Engineer: The starting design is a 71-residue minibinder against a glutathione S-transferase family protein from Pseudomonadota.

Target: MILIGQFDSPFVRRVAVTLNHYHMPFTRNPLSIFRNAAEVQKINPLLRVPALILETGETLIDSHAIIDHLDEMAGPARALTPRHGPERRHVLQAVYLAAGMAEKVVQLFFERYNHPDKMLAKEWEKRLLSQITASLERLEHDCGTPWFFDNKLSQADVTAACMLMHMKLRVPECFPATKYPKLHAMALHCETLDAFANARPGADETVPSAKS

Starting design: GEEELKEMEKQIEKEIEEDPEFAKKLFEIISGGESGPYMLNVDDIPPEYRDAYRKLVKFPKLLVKLAKMLA

A model of the two together, with the target as the first chain:
Amino acid sequence: MILIGQFDSPFVRRVAVTLNHYHMPFTRNPLSIFRNAAEVQKINPLLRVPALILETGETLIDSHAIIDHLDEMAGPARALTPRHGPERRHVLQAVYLAAGMAEKVVQLFFERYNHPDKMLAKEWEKRLLSQITASLERLEHDCGTPWFFDNKLSQADVTAACMLMHMKLRVPECFPATKYPKLHAMALHCETLDAFANARPGADETVPSAKS
Amino acid sequence: GEEELKEMEKQIEKEIEEDPEFAKKLFEIISGGESGPYMLNVDDIPPEYRDAYRKLVKFPKLLVKLAKMLA
């Protein structure tokens, strides 16, 4: 399988961590949506990463769809997302909240990076910040210890940890540890796992490239 | 083993409780002051905090306790 995208994207990284956790071998093609836009658009018409090219030659283009496929391959006993019932709904709610929050972080970061001298409508920035803050408050309230759902590692941990570490990289002022201690503890604990250590963005991947 | 981890947890918990200034500095290091979010390079941590850092990241409940003590 071939994973398209760089690990500074938390959406790419959550796929890489999941592949590593399942011990599923893959090749990296670290294309950038900015430097490699034409090549990425041939793979995904939305000009987004990740994409996963299967051994069949079929391409999957959304990190949630990719994870769903990997869970099917792993089977219900190994899958990080429960197959049925309330446990499944609870994991997916945490996953989609964390992923939706990270989309707001990406919007906020690119607005600030691309328009440093313009406060694009102060109201729009306030809206993004309020969405991020409200999402963090709910995630912190719901987060257990050591894992998001106490003693059971799930896709909630993988996804939330990737999204939170990306937030810490791009907008650290939004994520103070004194306000969100359970989320920090969970994310740092995840970073001690081999699955995370083997999917760390390289130094060249953490430099903003939106203007270059 | 499990007994070694429990003893390590007790040791670091005692160090945090008995030295509030050490605990405050350790928490500042862990919360990502100058180190950045993806950094597990212990060489960037001041030598006197390295051993405590290695222990504390293994015990998320103690990290939460430390944050609450300093809040």

How does it sit?

Analyst: The structures, and every judgment of whether binding rises, falls or holds, are computed rather than measured. The binder's fourth helix lies along the target, with Pro60 against target Pro146, Ala185 and His189. Binder Lys61, Leu63, Val64 and Ala67 meet target Thr145, Ala185, Lys182 and Pro181, respectively. Phe27, in the second helix, rests on target Ala177 and Thr178, and Val57, in the third, on target Thr192.

A binder loop covers another patch. Pro37 touches target Met165, Lys168 and Leu169, Tyr38 lies against target Arg13, Met165, Leu169 and Pro201, and Leu40 meets target Arg200.

Engineer: Does binding rise with serine in place of Leu40 and tryptophan in place of Leu63? Those binder leucines touch target Arg200 and Ala185, respectively.

Analyst: No, predicted binding stays flat, so neither is kept. Ser40 still meets target Arg200. Trp63 contacts target His184, Ala185 and Leu188 and hydrogen-bonds to the backbone of target Pro181, while binder Ile30 settles against target Leu188. The large ring reaches more surface, yet the pair brings no gain.

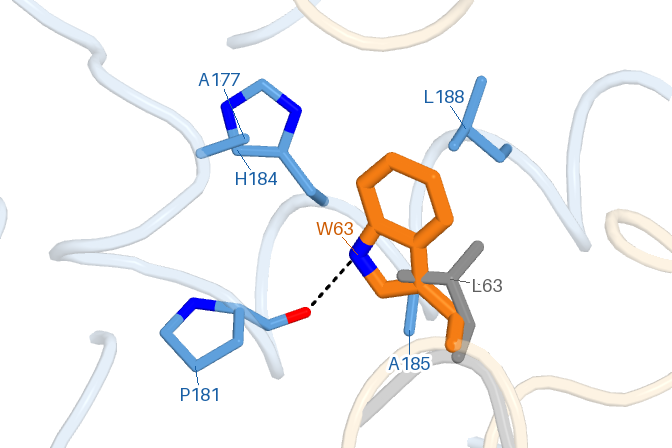
Tryptophan (orange) in place of Leu63 (gray), with target Pro181, His184, Ala185 and Leu188 in blue. The close-ups each come from a single predicted structure, whose polar contacts are dashed; a bond that most other predictions lack is treated as absent in the text.

Engineer: What is your best estimate for histidine in place of Lys61, which rests on target Thr145?

Analyst: It preserves binding, by this estimate. His61 meets the same threonine, which suggests that this contact doesn't need lysine's length or full charge. Lys61 stays.

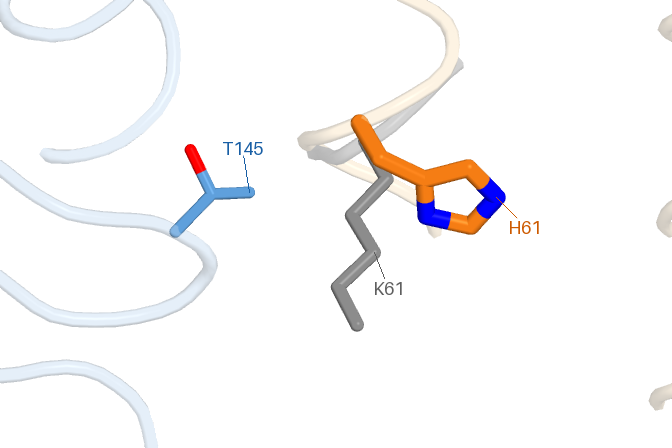
Histidine in place of Lys61, beside target Thr145.

Engineer: Ile30 grazes target Lys168 and Leu188, and Ala67 sits on target Pro181. Does binding go down with leucine in place of Ile30 and threonine in place of Ala67?

Analyst: No, it is predicted to stay level. Leu30 rests against target Leu188 and Thr67 keeps the proline contact, so these modest changes of shape seem to fit. Neither is carried forward.

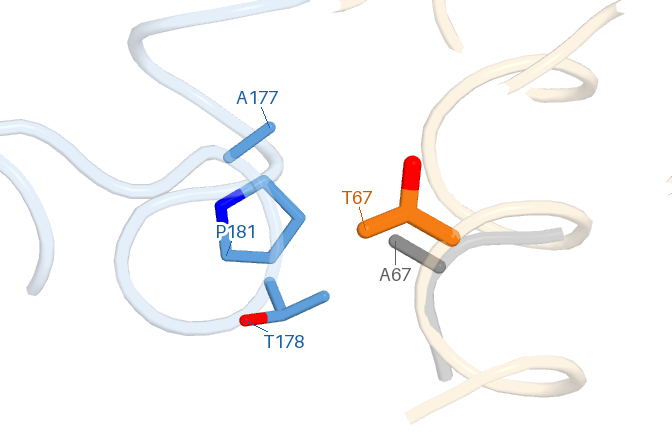
Threonine in place of Ala67, with target Ala177, Thr178 and Pro181.

Engineer: What is the net effect of valine in place of Pro60, which nestles against target Pro146, Ala185 and His189?

Analyst: A net loss in predicted binding, and the variant has no reliable placement on the target. Valine is also small and nonpolar, so proline's ring shape or its restraint on the backbone may be what matters.

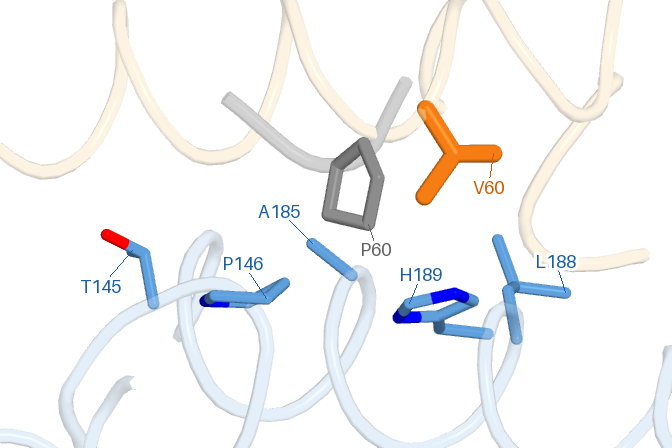
Valine in place of Pro60, with target Pro146, Ala185 and His189.

Engineer: Phe27 lies on target Ala177 and Thr178. Does binding rise with arginine in place of Phe27?

Analyst: No, it is predicted to fall, and the binding geometry becomes uncertain. A flat, nonpolar ring probably covers those small target side chains better than a flexible, charged group that prefers water.

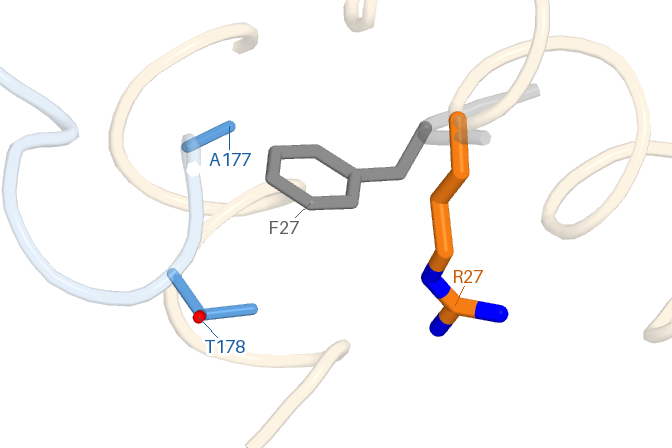
Arginine in place of Phe27, with target Ala177 and Thr178.

Engineer: Could you estimate the effect of leucine in place of Ile12 with serine in place of Glu34? Neither original residue has a steady target contact.

Analyst: The pair strengthens binding, by this estimate, and this variant becomes the working design, the one further substitutions build on. Leu12, in the first helix, and Ser34, in the loop, make no lasting contact either. The contacts don't explain the gain, and neither substitution can be credited alone.

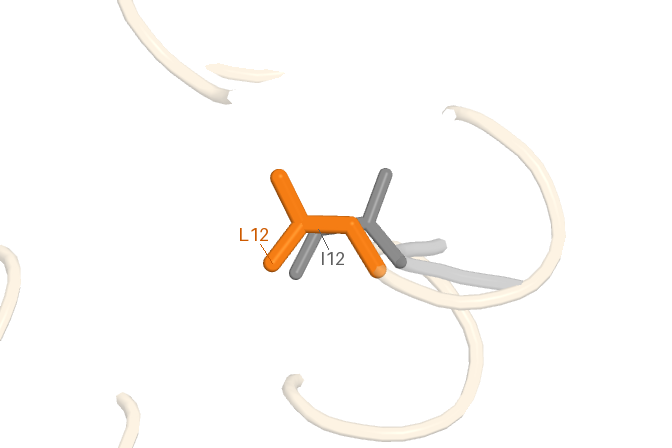
Leucine in place of Ile12, with no target residue near enough to show.

Engineer: Take asparagine in place of Gly32, aspartate in place of Tyr38 and isoleucine in place of Lys58. Gly32 brushes target Lys168, Tyr38 lies against target Arg13, Met165 and Pro201, and Lys58 just reaches target His189. Does binding go down?

Analyst: Yes, predicted binding drops sharply, leaving no dependable pose. Losing a flexible loop glycine or putting a charge near nonpolar target residues could each hurt, but the three effects can't be separated.

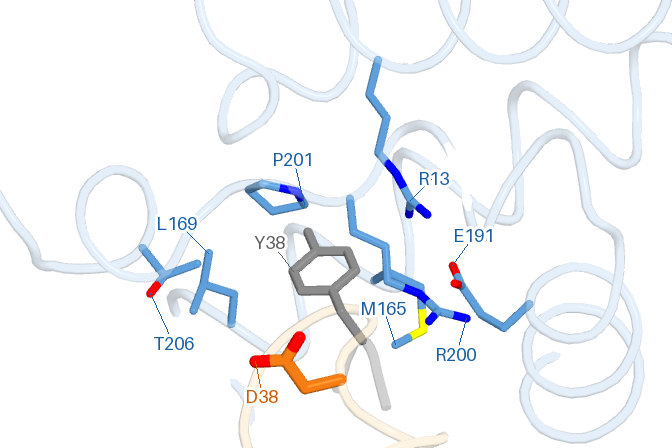
Aspartate in place of Tyr38, with target Arg13, Met165, Leu169 and Pro201.

Engineer: What is the net effect of just glutamine in place of Tyr38, the ring against target Arg13, Met165 and Pro201?

Analyst: No net effect is predicted, and the tyrosine stays. Gln38 only skims target Pro201, Gly202, Ala203 and Thr206. Binder Pro37 leaves target Lys168 and Leu169 and takes over the tyrosine's partners, so the loop seems able to compensate by rearranging.

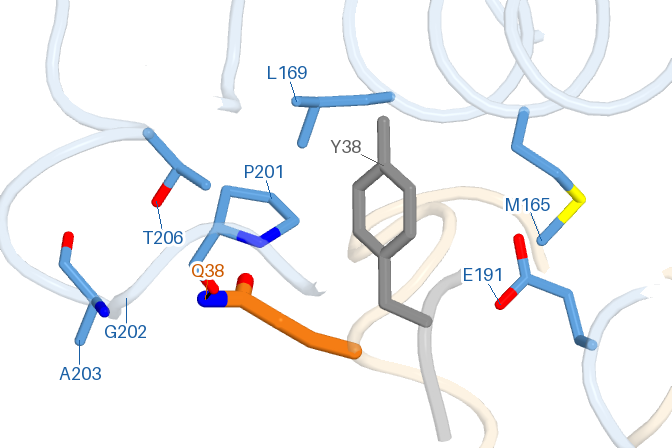
Glutamine in place of Tyr38, with target Pro201, Gly202, Ala203 and Thr206.

Engineer: Does binding rise with threonine in place of Phe27, isoleucine in place of Tyr53 and threonine in place of Pro60? Phe27 covers target Ala177 and Thr178, Tyr53 grazes target Leu188, and Pro60 meets target Pro146, Ala185 and His189.

Analyst: No, it falls steeply in the prediction, and the binder can't be placed with confidence. Positions 27 and 60 each suffer when changed alone, so they are plausible causes, though position 53 may contribute.

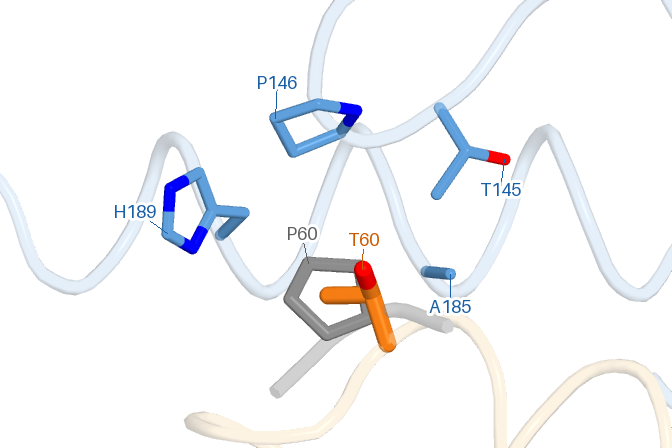
Threonine in place of Pro60, with target Thr145, Pro146, Ala185 and His189.

Engineer: What do you estimate for asparagine in place of Pro60 alone, at that same patch of target Pro146, Ala185 and His189?

Analyst: It greatly weakens binding, by this estimate, with no trustworthy pose. Like valine, asparagine lacks the ring, and it also brings a polar amide that is probably costly to bury there.

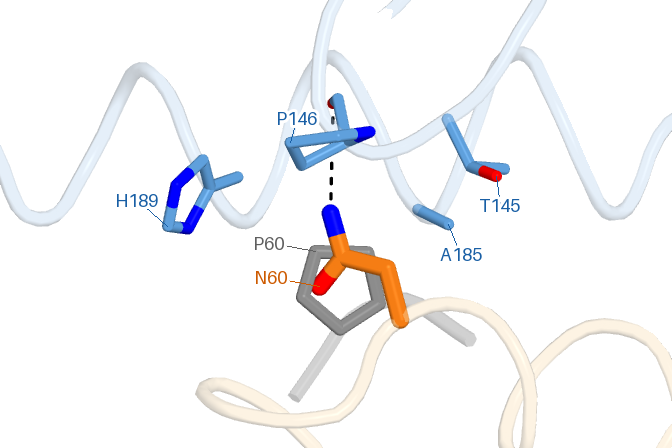
Asparagine in place of Pro60, with target Thr145, Pro146, Ala185 and His189.

Engineer: Is binding reduced by tryptophan in place of Ala67, which touches target Pro181?

Analyst: Yes, it is expected to go down, and how the variant sits is unclear. Threonine is tolerated here as part of a pair, so the trouble may be tryptophan's much greater bulk.

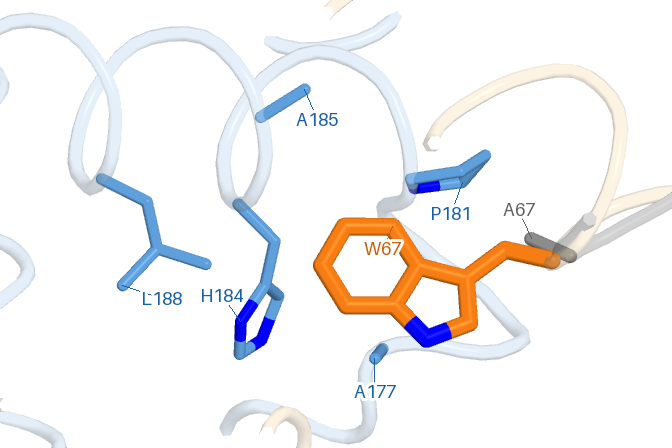
Tryptophan in place of Ala67, with target Ala177, Pro181 and His184.

Engineer: Pro20, in the second helix, has no steady contact with the target. What is the net effect of lysine in place of Pro20?

Analyst: A net gain in predicted binding, and Lys20 joins the working design. It makes no steady contact itself, though binder Pro60 now also touches target Thr145. Removing a proline may let the helices settle differently, but that is an inference.

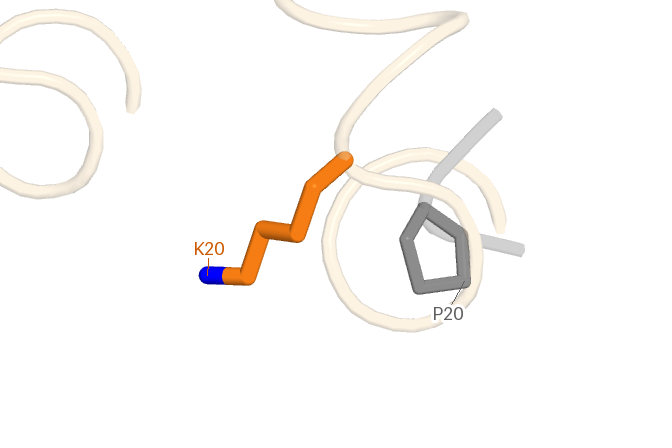
Lysine in place of Pro20, with no target residue close enough to draw.

Engineer: Does binding rise with leucine in place of Gly33, a loop residue that lightly touches target Lys168 and Pro172?

Analyst: No, computed binding falls a long way, and no convincing pose emerges. The loop may need a backbone shape that glycine adopts easily, or there may be no room for a side chain.

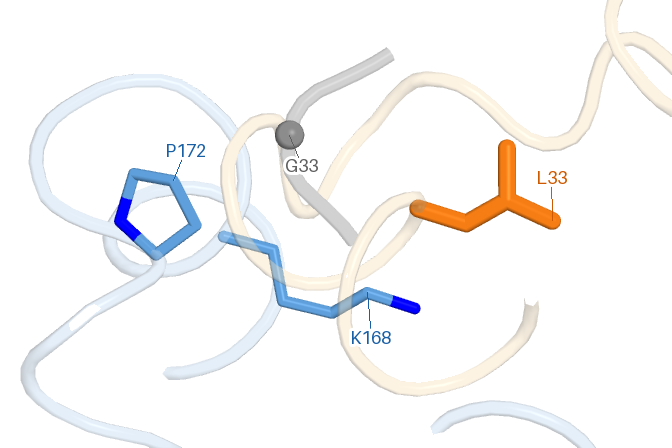
Leucine in place of Gly33, laid onto the earlier design's pose, with target Lys168 and Pro172.

Engineer: Would you expect glutamine in place of Leu63, which rests on target Ala185, to strengthen, weaken or preserve binding?

Analyst: It strengthens binding, by this estimate, and enters the working design. Gln63 still meets target Ala185, and binder Val64 gains target Pro181. However, binder Ile30 and Val57 lose backbone hydrogen bonds to target Lys168 and His189, respectively, and Val57 leaves target Thr192. These contacts don't readily explain the gain.

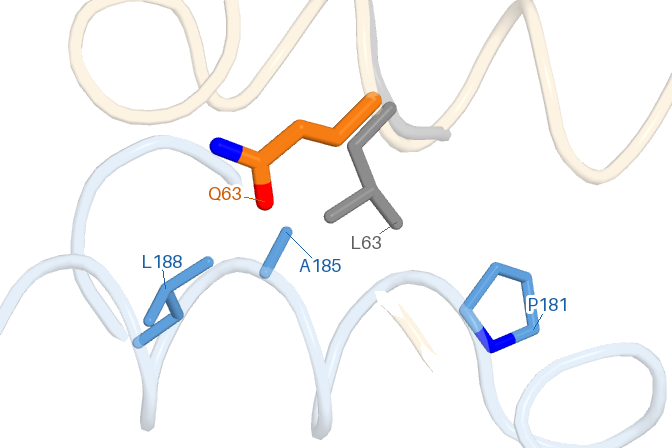
Glutamine in place of Leu63, with target Pro181, Ala185 and Leu188.

Engineer: Take glutamine in place of Pro37, tryptophan in place of Met39 and valine in place of Gln63. At present Pro37 touches target Leu169, Met39 meets target Leu188, Glu191, Thr192 and Arg200, and Gln63 rests on target Ala185. Does binding go down?

Analyst: No, it is predicted to go up instead, and all three are kept. The pose shifts. Gln37 retains target Leu169 and hydrogen-bonds to the backbone of target Lys168. Trp39 lies against target Met165, Glu191, Arg200 and Pro201, with its backbone hydrogen-bonded to that arginine. Val63 stays on target Ala185.

Binder Ile30 regains its bond to target Lys168, Leu40 gains target Pro201 and Thr206, and Tyr38 loses target Arg13, Met165 and Glu191. A broad ring plausibly suits the methionine and proline surface, and glutamine offers a hydrogen-bond donor that proline lacks, but the credit belongs to the set.

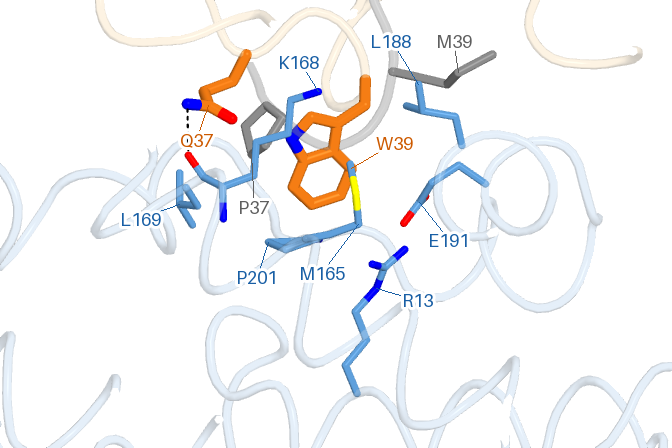
Tryptophan in place of Met39 and glutamine in place of Pro37, with target Met165, Lys168, Leu169, Glu191 and Pro201.

Engineer: What is the net effect of valine in place of Phe27, proline in place of Leu40 and aspartate in place of Pro60? Phe27 covers target Ala177 and Thr178, Leu40 meets target Pro201 and Thr206, and Pro60 touches target Pro146, Ala185 and His189.

Analyst: A large net loss is predicted, with no reliable pose. Two sensitive positions change together, and proline may also distort the loop, so no single substitution can take the blame.

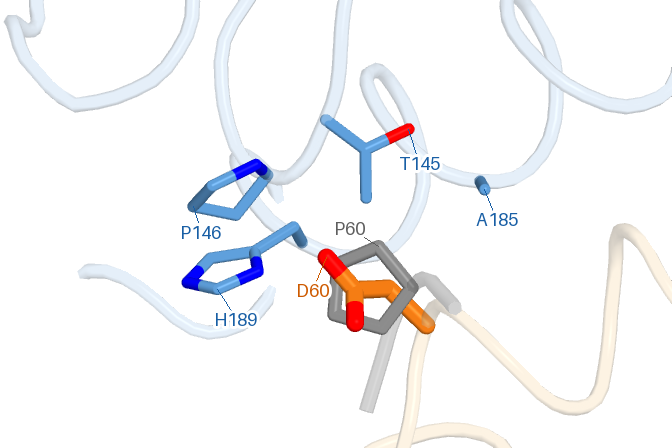
Aspartate in place of Pro60, with target Thr145, Pro146, Ala185 and His189.

Engineer: Does binding rise with tyrosine in place of Leu40, which sits against target Pro201 and Thr206?

Analyst: No, modelled binding falls. Tyr40 contacts target Met165, Leu169 and Pro201 and hydrogen-bonds to the methionine's backbone. But binder Gln37 loses its bond to target Lys168, and Trp39 loses both its bond to target Arg200 and its contact with target Pro201. The larger ring seems to gain its contacts at its neighbours' expense.

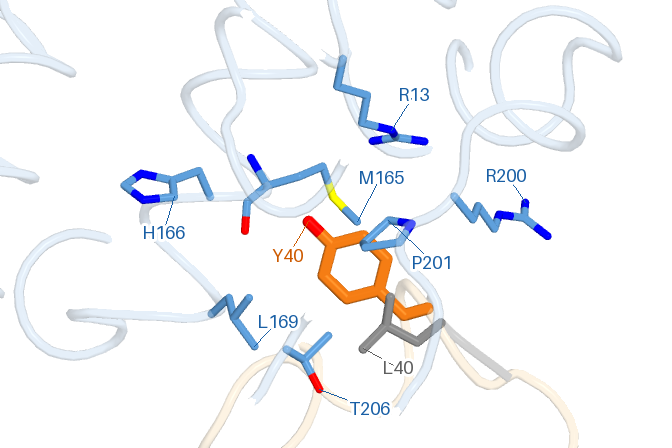
Tyrosine in place of Leu40, with target Met165, Leu169, Arg200 and Pro201.

Engineer: Which design comes out best overall?

Analyst: The working design carrying Leu12, Lys20, Ser34, Gln37, Trp39 and Val63. It is predicted to bind far better than the start, and its interface is modelled with confidence.

Final design: GEEELKEMEKQLEKEIEEDKEFAKKLFEIISGGSSGQYWLNVDDIPPEYRDAYRKLVKFPKLVVKLAKMLA

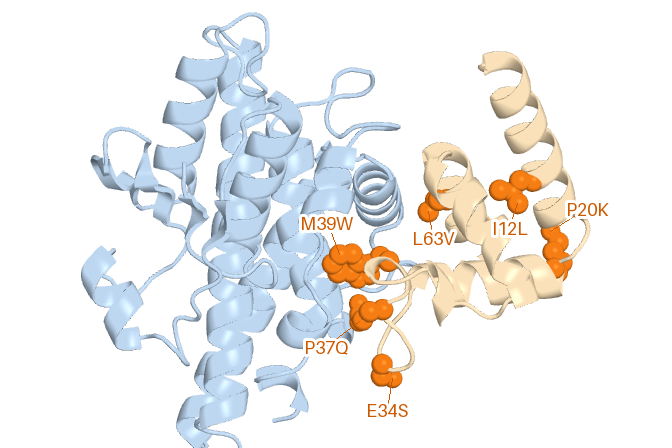
The final complex, with the target pale blue, the binder pale orange and side chains that differ from the start as orange spheres.

Engineer: What does this target want from a binder?

Analyst: The predictions favor proline at binder position 60, against target Pro146, Ala185 and His189, and phenylalanine at 27, over target Ala177 and Thr178. In the loop they favor glycine at 33 and a combination of Gln37 bonding to target Lys168, Trp39 covering target Met165, Arg200 and Pro201, and a moderately sized leucine at 40. Binder position 67 appears to suit a small side chain, while 61 and 63 are more tolerant.

They disfavor replacing the binder's Pro60 or Phe27 and adding much bulk at 33, 40 or 67. Extra contacts at one residue need not improve predicted binding, and substitutions away from the interface sometimes do.